Design review of a minibinder against a Streptomyces secreted protein

The starting design is a helical minibinder of 94 residues that lays its first helix against a secreted protein or lipoprotein from Streptomyces. All structures and binding outcomes described here are computed, and none has been measured.

Target sequence: MAAVAVTLSAILAQSACSSSDGKDEAADVSPSIAQSPTSSAPADPKETAKKEAVTAYGAYWQQMEKLYADPTGKAAHLDQYAASAALKNAEADAKRAHDRGRIYTGGVALTDQTVTKVNVSGKIPNATVSSCLDISKWRKVDAKTKKPVSLPKNRLTKYRILSTVEKYPEGWRVTRDDPQGKSC

Starting binder sequence: MKKKKELSKLQKNQILDFLDEQKEIANKDFEELMKEFSEIILKILKKNPDKFGKQIKEIKKELDGIVLGNLKGKELHKEFKKQIKKVLKKYLNI

Co-folded model of the target and the binder:
């Protein structure tokens, strides 16, 4: 009986709701289950797709930075992280800059990555990733002198972009970028 | 290679750097970027009045006359670049 001690074991029974658990879901499943949810628990397919799409989206921008910085094309593997319009547009744009003797230096910053759509039930799983893309330190320069080239003053340099990411057999790839025309 | 109506390689590259950069930036002030782009072109042309003085008025009229209709987003930028390139090719062989 112990105040308190033992009696309050009944309070352990009261712990059924020591709070706004919302549903007692945690209490429903014995907390002492040594279930290895980290090893064999079924993953939520939508949550897995969201995480993988966001990871691939970040890798895509790392490859974009490499693509634009290296006119030889050997540093980037953008085709492992992009496809369709996103790949074609990026390669064509980088080539136009390189043909004029320009490269890009620095890099972009991504923040606020949020999956606004996800579909895992089709032949091609896909997601839409919303993010704030900051290109203010991603600078076009002359490749030989490294001097900055003059760019439009009235451009957005930190803006909302929606990106479509699709699961190809060898991984998730960005297939479309869609700038939204608003700052973030 | 092109005749005396052509800008120097440096001047052509300056114009093309501006044009290409607009496709990478969402811009709700697209008309202001259009004005800035036109001003850069015209400023460059005015430095060579012996070559381009006669054409400046025509080029400005063509640039001011670009109409993009109800296009939005990436389609707007693609069509703008296409229309600008037509003017640049017609008058400046860029």
């Amino acid at each position: 009986m112990a105040a308190v001690a033992v009696t309050l074991s009944a309070i352990l029974a009261q712990s059924a709701c020591s709070s706004s658990d919302g549903k007692d879901e945690a209490a429903d499943v014995s907390p002492s289950i040594a279930q290895s949810p980290t090893s064999s628990a079924p993953a939520d397919p939508k949550e897995t797709a969201k995480k993988e799409a966001v990871t691939a989206y970040g890798a895509y921008w790392q490859q974009m930075e490499k693509l634009y910085a290296d006119p030889t094309g050997k540093a980037a593997h953008l085709d492992q992280y992009a496809a369709s319009a996103a790949l074609k547009n990026a390669e064509a744009d980088a080539k136009r800059a390189h043909d004029r003797g320009r490269i890009y230096t620095g890099g972009v910053a991504l923040t606020d990555q949020t999956v606004t759509k996800v579909n895992v039930s089709g032949k091609i799983p896909n997601a839409t990733v919303s993010s704030c893309l900051d290109i203010s330190k991603w600078r076009k320069v002359d490749a030989k002198t490294k001097k900055p080239v003059s760019l439009p003053k009235n451009r957005l340099t930190k803006y909302r972009i929606l990106s479509t990411v699709e699961k190809y057999p060898e991984g998730w790839r960005v297939t479309r970028d869609d700038p939204q025309g608003k700052s973030c | 290679m092109k005749k005396k109506k052509e800008l120097s390689k440096l001047q052509k590259n300056q114009i093309l750097d501006f044009l290409d950069e607009q496709k990478e930036i969402a811009n709700k002030d697209f008309e202001e970027l259009m004005k800035e782009f036109s001003e850069i072109i015209l400023k460059i042309l005015k430095k060579n009045p012996d070559k381009f003085g006669k054409q400046i008025k025509e080029i400005k009229k063509e640039l001011d006359g670009i109409v993009l209709g109800n296009l939005k987003g990436k389609e707007l930028h693609k069509e703008f670049k296409k229309q600008i390139k037509k003017v640049l090719k017609k008058y400046l062989n860029i």

The binder's Asn13, Leu16, Asp17 and Asp20 gather around target Arg100, part of a basic patch that includes Arg96, Arg102 and Lys140. Binder Phe18, Glu21 and Ile25 rest on a target loop stretch running from Val149 to Leu156. Binder Lys23 pairs with target Asp93, while Lys74, in the binder's fourth helix, lies near the like charge of target Arg176. Each mutant is made from the current lead, initially this design, and compared with it. All edits are to the binder.

The first mutant carries Leu16→Tyr in the first helix, where the leucine lies against target Arg100. It ranks far worse, and no reliable bound arrangement is predicted. Tyrosine can stack on arginine, but its longer, rigid side chain may not fit the space that leucine occupies here.

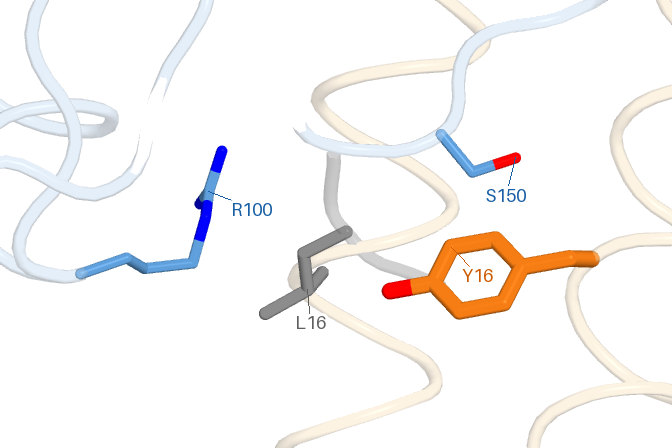
Leu16→Tyr is laid onto the starting pose near target Arg100 and Ser150, with the old side chain gray, the new one orange and target residues blue. The close-ups each come from a single predicted structure, whose polar contacts are dashed; only those that persist from model to model count as bonds in the text.

Glu21→Asp shortens a first-helix side chain that hydrogen bonds to target Tyr104 and touches Leu151 and Pro152. The mutant scores far below the current lead, and its placement on the target is uncertain. Since the charge is unchanged, lost reach is a plausible cause in this pose, perhaps along with aspartate's lower preference for helices.

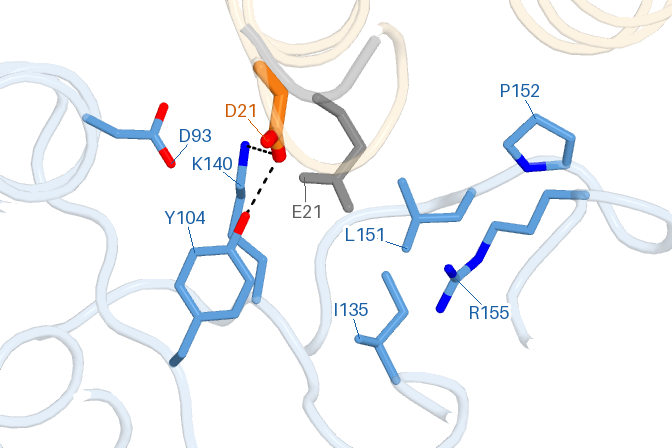
Glu21→Asp is shown with target residues including Tyr104, Lys140, Leu151 and Pro152.

Asp20→Asn neutralizes a first-helix residue that forms salt bridges with target Arg96 and Arg100 but also sits close to the target's acidic Asp93. It ranks far worse, with no dependable pose to inspect. The two side chains are nearly the same size, which suggests that attraction to the arginines is worth more than relief from the neighboring acid.

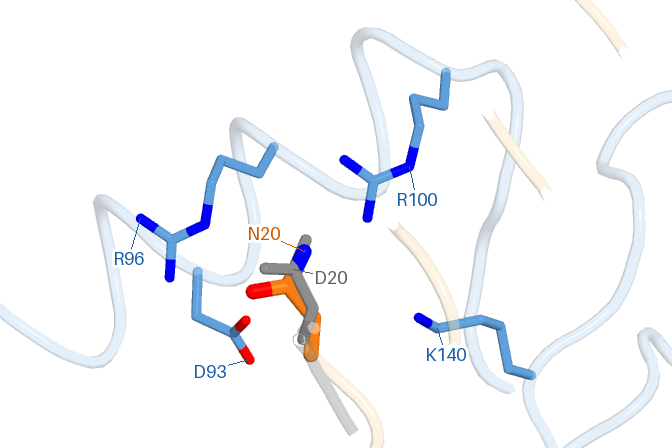
Asp20→Asn is overlaid on the starting pose among target Asp93, Arg96, Arg100 and Lys140.

The next mutant combines Asp17→Phe and Phe18→Arg. Asp17 forms salt bridges with target Arg100, Arg102 and Lys140, while Phe18 rests on target Leu151 and Pro152. The pair scores far below the current lead and cannot be placed with confidence. Taking an acid from the basic patch and putting a charge against nonpolar side chains could each hurt, and this mutant does not separate them.

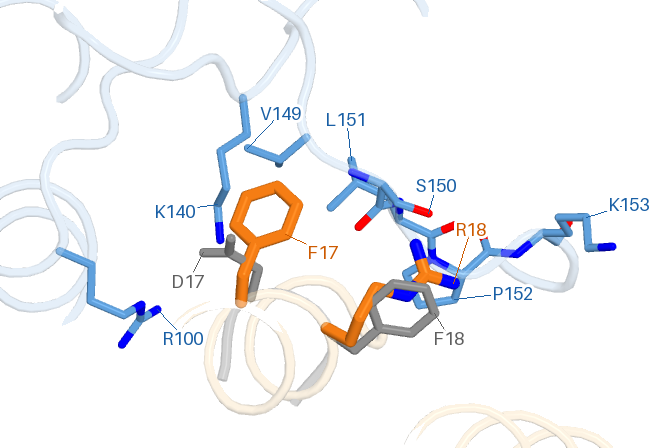
Asp17→Phe and Phe18→Arg are laid onto the starting pose near target Arg100, Lys140 and the loop from Val149 to Lys153.

Asn27→Pro alters a residue at the beginning of the second helix that only grazes target Leu156 and Gly181. The result ranks worse, and its pose is unresolved. With so little contact to lose, the cost may come from proline restricting the backbone where the binder turns between helices.

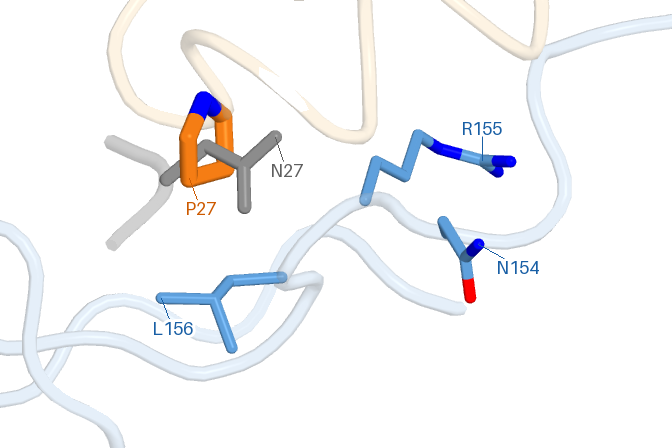
Asn27→Pro is overlaid on the starting pose beside target Asn154, Arg155 and Leu156.

Farther along the second helix, Ser38→Lys replaces a residue with no consistent target contact. This mutant scores below the current lead and yields no trustworthy pose. The contacts do not explain the loss.

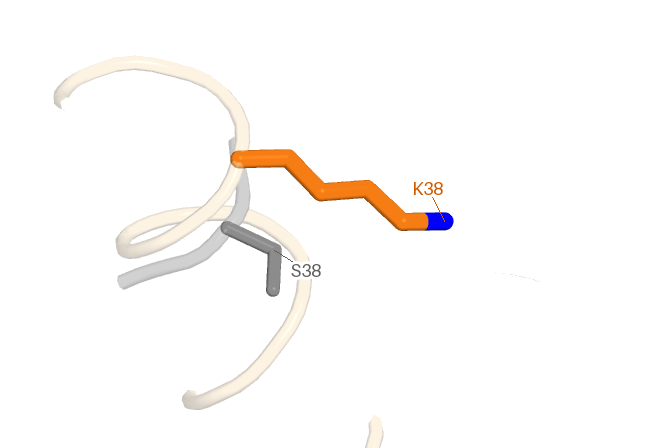
Ser38→Lys is shown with no target residue close enough to draw.

Leu16→Tyr is next paired with Ala26→Ile. The leucine touches target Arg100, and the alanine, in the loop after the first helix, touches target Gly181. Together they rank far worse, without a well-defined complex. The tyrosine alone is enough for a large loss, so little can be concluded about the isoleucine.

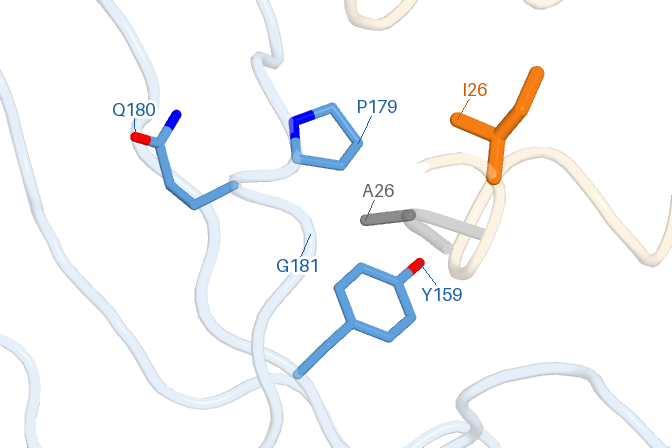
Ala26→Ile is laid onto the starting pose near target Tyr159, Pro179, Gln180 and Gly181.

Asn27→Lys returns to the asparagine that brushes target Leu156 and Gly181. It ranks about level with the current lead and is not kept. The lysine makes no lasting contact, although binder Glu24 now touches target Tyr159 and hydrogen bonds to the backbone of Gly181. Tolerance of lysine fits the idea that proline's problem is its backbone geometry.

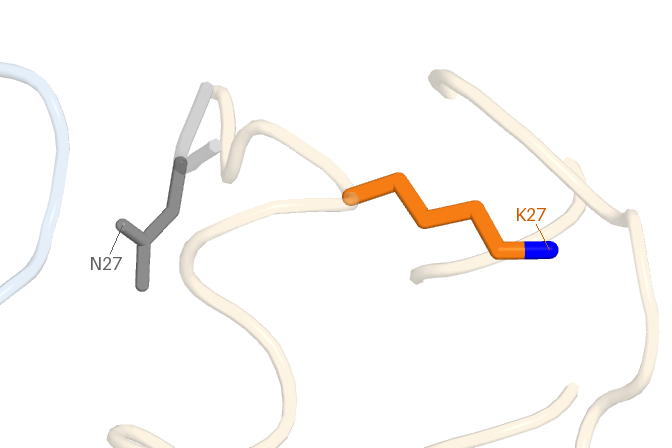
Asn27→Lys is shown with the old binder laid onto the new pose and no target residue near enough to draw.

Asp17→Arg reverses the charge of the residue that bridges target Arg100, Arg102 and Lys140. The mutant scores far below the current lead. No convincing pose emerges, probably because a positive side chain is repelled by this basic cluster.

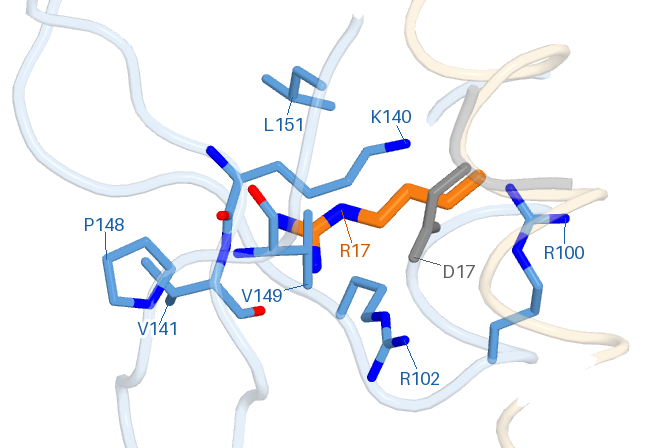
Asp17→Arg is overlaid on the starting pose with target residues including Arg100, Arg102 and Lys140.

Asp17→Gln puts a neutral, polar side chain in place of the same salt-bridging aspartate. It too ranks far worse and leaves the binder's position in doubt. Avoiding repulsion is apparently not enough: all the replacements at this position are consistent with a need for negative charge, though glutamine's extra length may also matter.

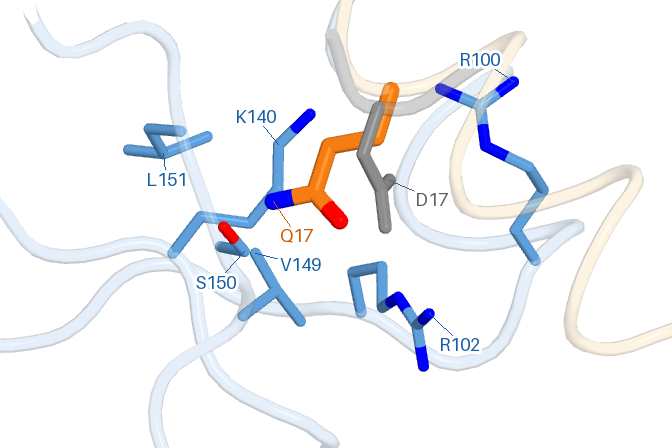
Asp17→Gln is laid onto the starting pose near target Arg100, Arg102, Lys140 and Val149.

Another mutant joins Leu16→Tyr, at the contact with target Arg100, to Asn27→Gln, at the light contact with target Leu156 and Gly181. It scores far below the current lead, again with no reliable pose. Every mutant containing Tyr16 fares this way, making the tyrosine the likely cause and leaving the glutamine's effect unknown.

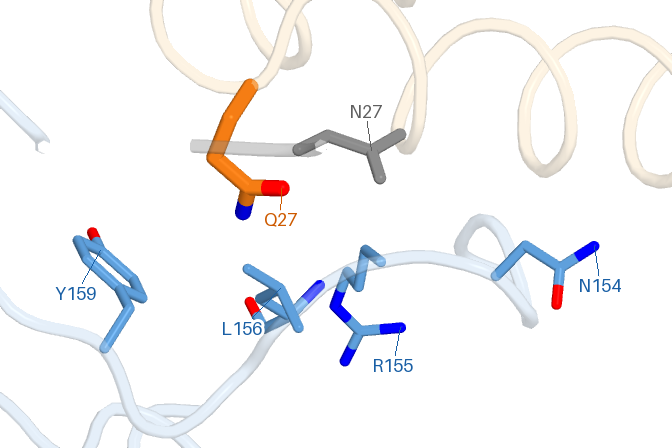
Asn27→Gln is overlaid on the starting pose near target Asn154, Arg155, Leu156 and Tyr159.

Leu10→Glu and Leu33→Phe change two leucines, in the first and second helices respectively, neither of which keeps contact with the target. This mutant ranks far better and becomes the current lead, carrying both edits forward. Glu10 forms a salt bridge with target Arg102, despite lying near the target's Asp142, and Phe33 settles against target Pro152. The pose shifts as well: binder Glu24 gains a backbone-to-backbone hydrogen bond with target Leu156 and contact with Tyr159, while binder Lys23 loses its salt bridge to target Asp93. Another acid suits the basic patch, and aromatic rings pack well against proline, so either edit or both could account for the gain.

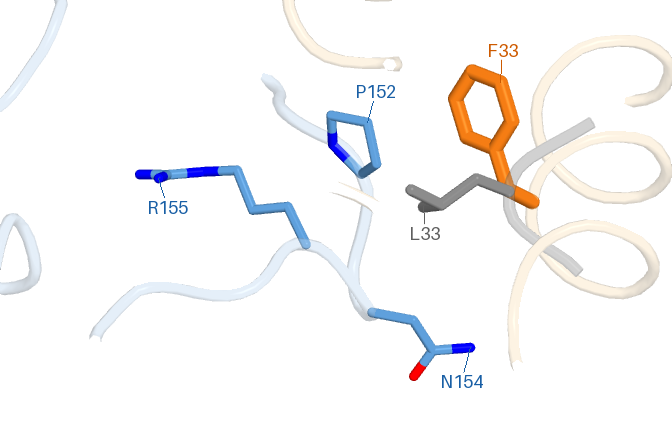
Leu33→Phe is shown with target Pro152, Asn154 and Arg155.

Glu21→Asp is now made in the new lead, where the glutamate touches target Leu151 and Pro152 but no longer hydrogen bonds to Tyr104. The ranking is essentially unchanged, and glutamate stays. The aspartate keeps the contact with target Pro152 and forms a salt bridge with Lys140, while binder Glu24 picks up target Ile135. An edit that is very costly in the starting design is thus tolerated here, perhaps because the shifted pose depends less on glutamate's reach or has more support elsewhere.

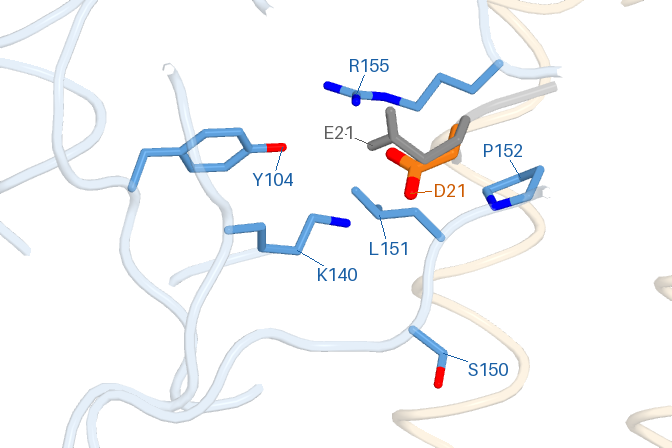
Glu21→Asp is shown with target Tyr104, Lys140, Ser150, Leu151, Pro152 and Arg155.

Ile40→Phe enlarges a second-helix residue that has no regular contact with the target. The mutant scores above the current lead and replaces it. Phe40 reaches target Ser150. Elsewhere, binder Glu24 touches target Ile135, and target Asn154 gains contact with binder Ile25 and a hydrogen bond from the backbone of binder Asp29. The larger side chain probably helps the second helix engage the target loop.

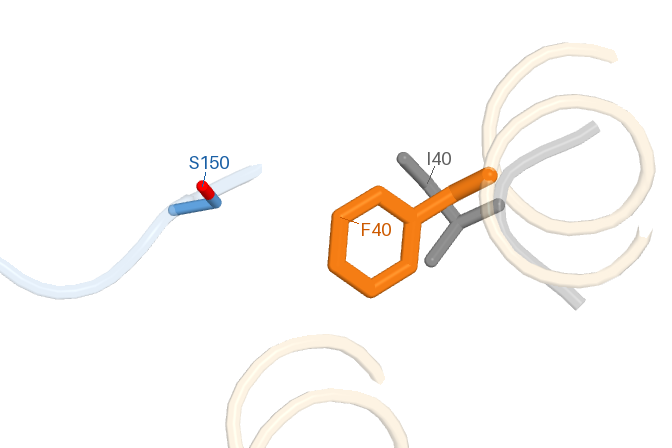
Ile40→Phe is shown beside target Ser150.

Asp29→Leu changes the second-helix residue whose backbone now hydrogen bonds to target Asn154. It ranks far worse, so the aspartate is retained. The leucine scarcely meets Asn154 and the pose moves, separating binder Asp17 from target Val149 and breaking a salt bridge between binder Glu21 and target Arg155. Binder Glu10 also leaves the like charge of target Asp142, evidently without making up the difference. Although the original bond uses the backbone, the small, polar side chain may help maintain the geometry it requires.

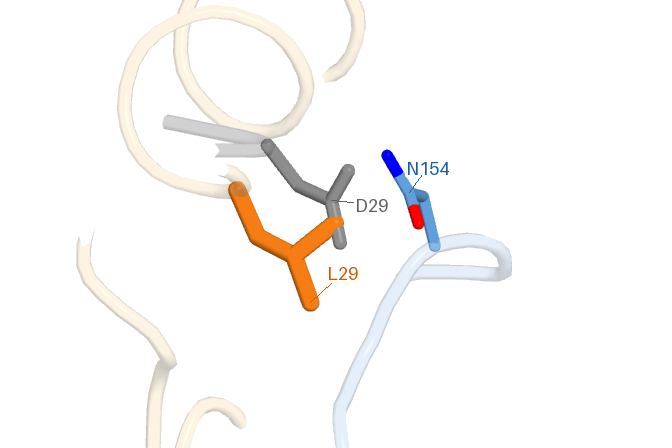
Asp29→Leu is shown next to target Asn154.

Glu24→Tyr comes at the end of the first helix, where the glutamate lies against target Ile135 and Tyr159 and shares a backbone hydrogen bond with Leu156. This mutant ranks better and becomes the current lead. Tyr24 preserves those contacts and adds packing against target Arg155. Binder Phe18 gains target Ser150, binder Ile25 loses target Asn154 and Arg155, and binder Asp29 trades its hydrogen bond to Asn154 for packing. The site appears to suit an aromatic ring, which offers its neighbors more nonpolar surface than glutamate does.

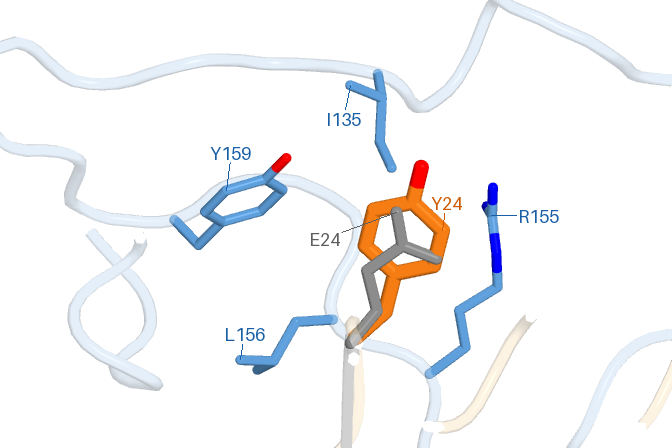
Glu24→Tyr is shown among target Ile135, Arg155, Leu156 and Tyr159.

Asn13→Asp adds a negative charge to a first-helix residue that touches target Arg100. It scores on a par with the current lead and is not adopted. The aspartate rests against the same arginine without forming a salt bridge, suggesting that an acid needs suitable geometry as well as a basic neighbor to help.

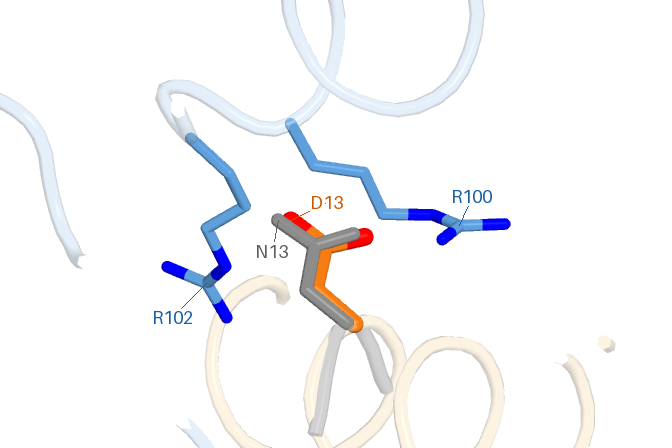
Asn13→Asp is shown with target Arg100 and Arg102.

The best design overall is the mutant carrying Leu10→Glu, Glu24→Tyr, Leu33→Phe and Ile40→Phe. It ranks far better than the start, and its interface is predicted with confidence.

Final binder sequence: MKKKKELSKEQKNQILDFLDEQKYIANKDFEEFMKEFSEFILKILKKNPDKFGKQIKEIKKELDGIVLGNLKGKELHKEFKKQIKKVLKKYLNI

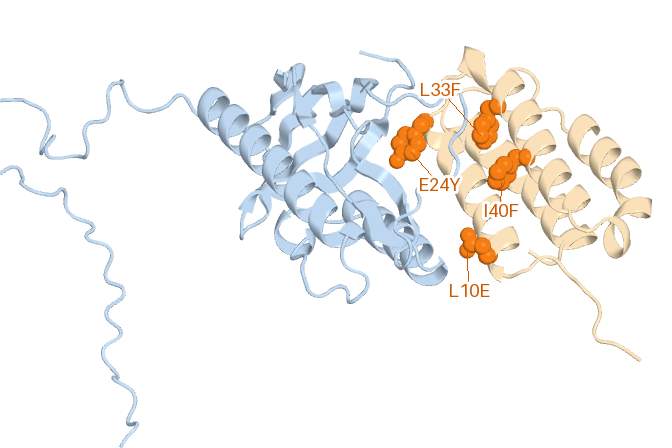
The final complex is shown with the target pale blue, the binder pale orange and the side chains that differ from the start as orange spheres.

The predictions favor a binder that presents acids to the target's basic patch. In the best design, binder Asp17 pairs with target Arg100, Arg102 and Lys140, and binder Asp20 with target Arg100 and Lys140. These have the clearest support, since even a neutral amide at either position ranks far worse in the starting design. Binder Glu10 extends the network at target Arg102, though its benefit cannot be separated from that of Phe33. Nearby, binder position 16 favors leucine over tyrosine, and position 13 accepts asparagine or aspartate.

Along the target loop, the predictions favor aromatic packing from both of the first two helices: binder Phe18 against target Ser150 to Pro152, Phe33 against Pro152, Phe40 against Ser150, and Tyr24 among Ile135, Arg155 and Tyr159. Of these, Phe40 and Tyr24 each improve the ranking as single edits. Glutamate is the safer choice at binder position 21, where tolerance of aspartate depends on the rest of the design. The binder changes to avoid, on these predictions, are loss of the acid at 17 or 20, tyrosine at 16, proline at 27, leucine in place of Asp29 and, for reasons the contacts do not reveal, lysine at 38.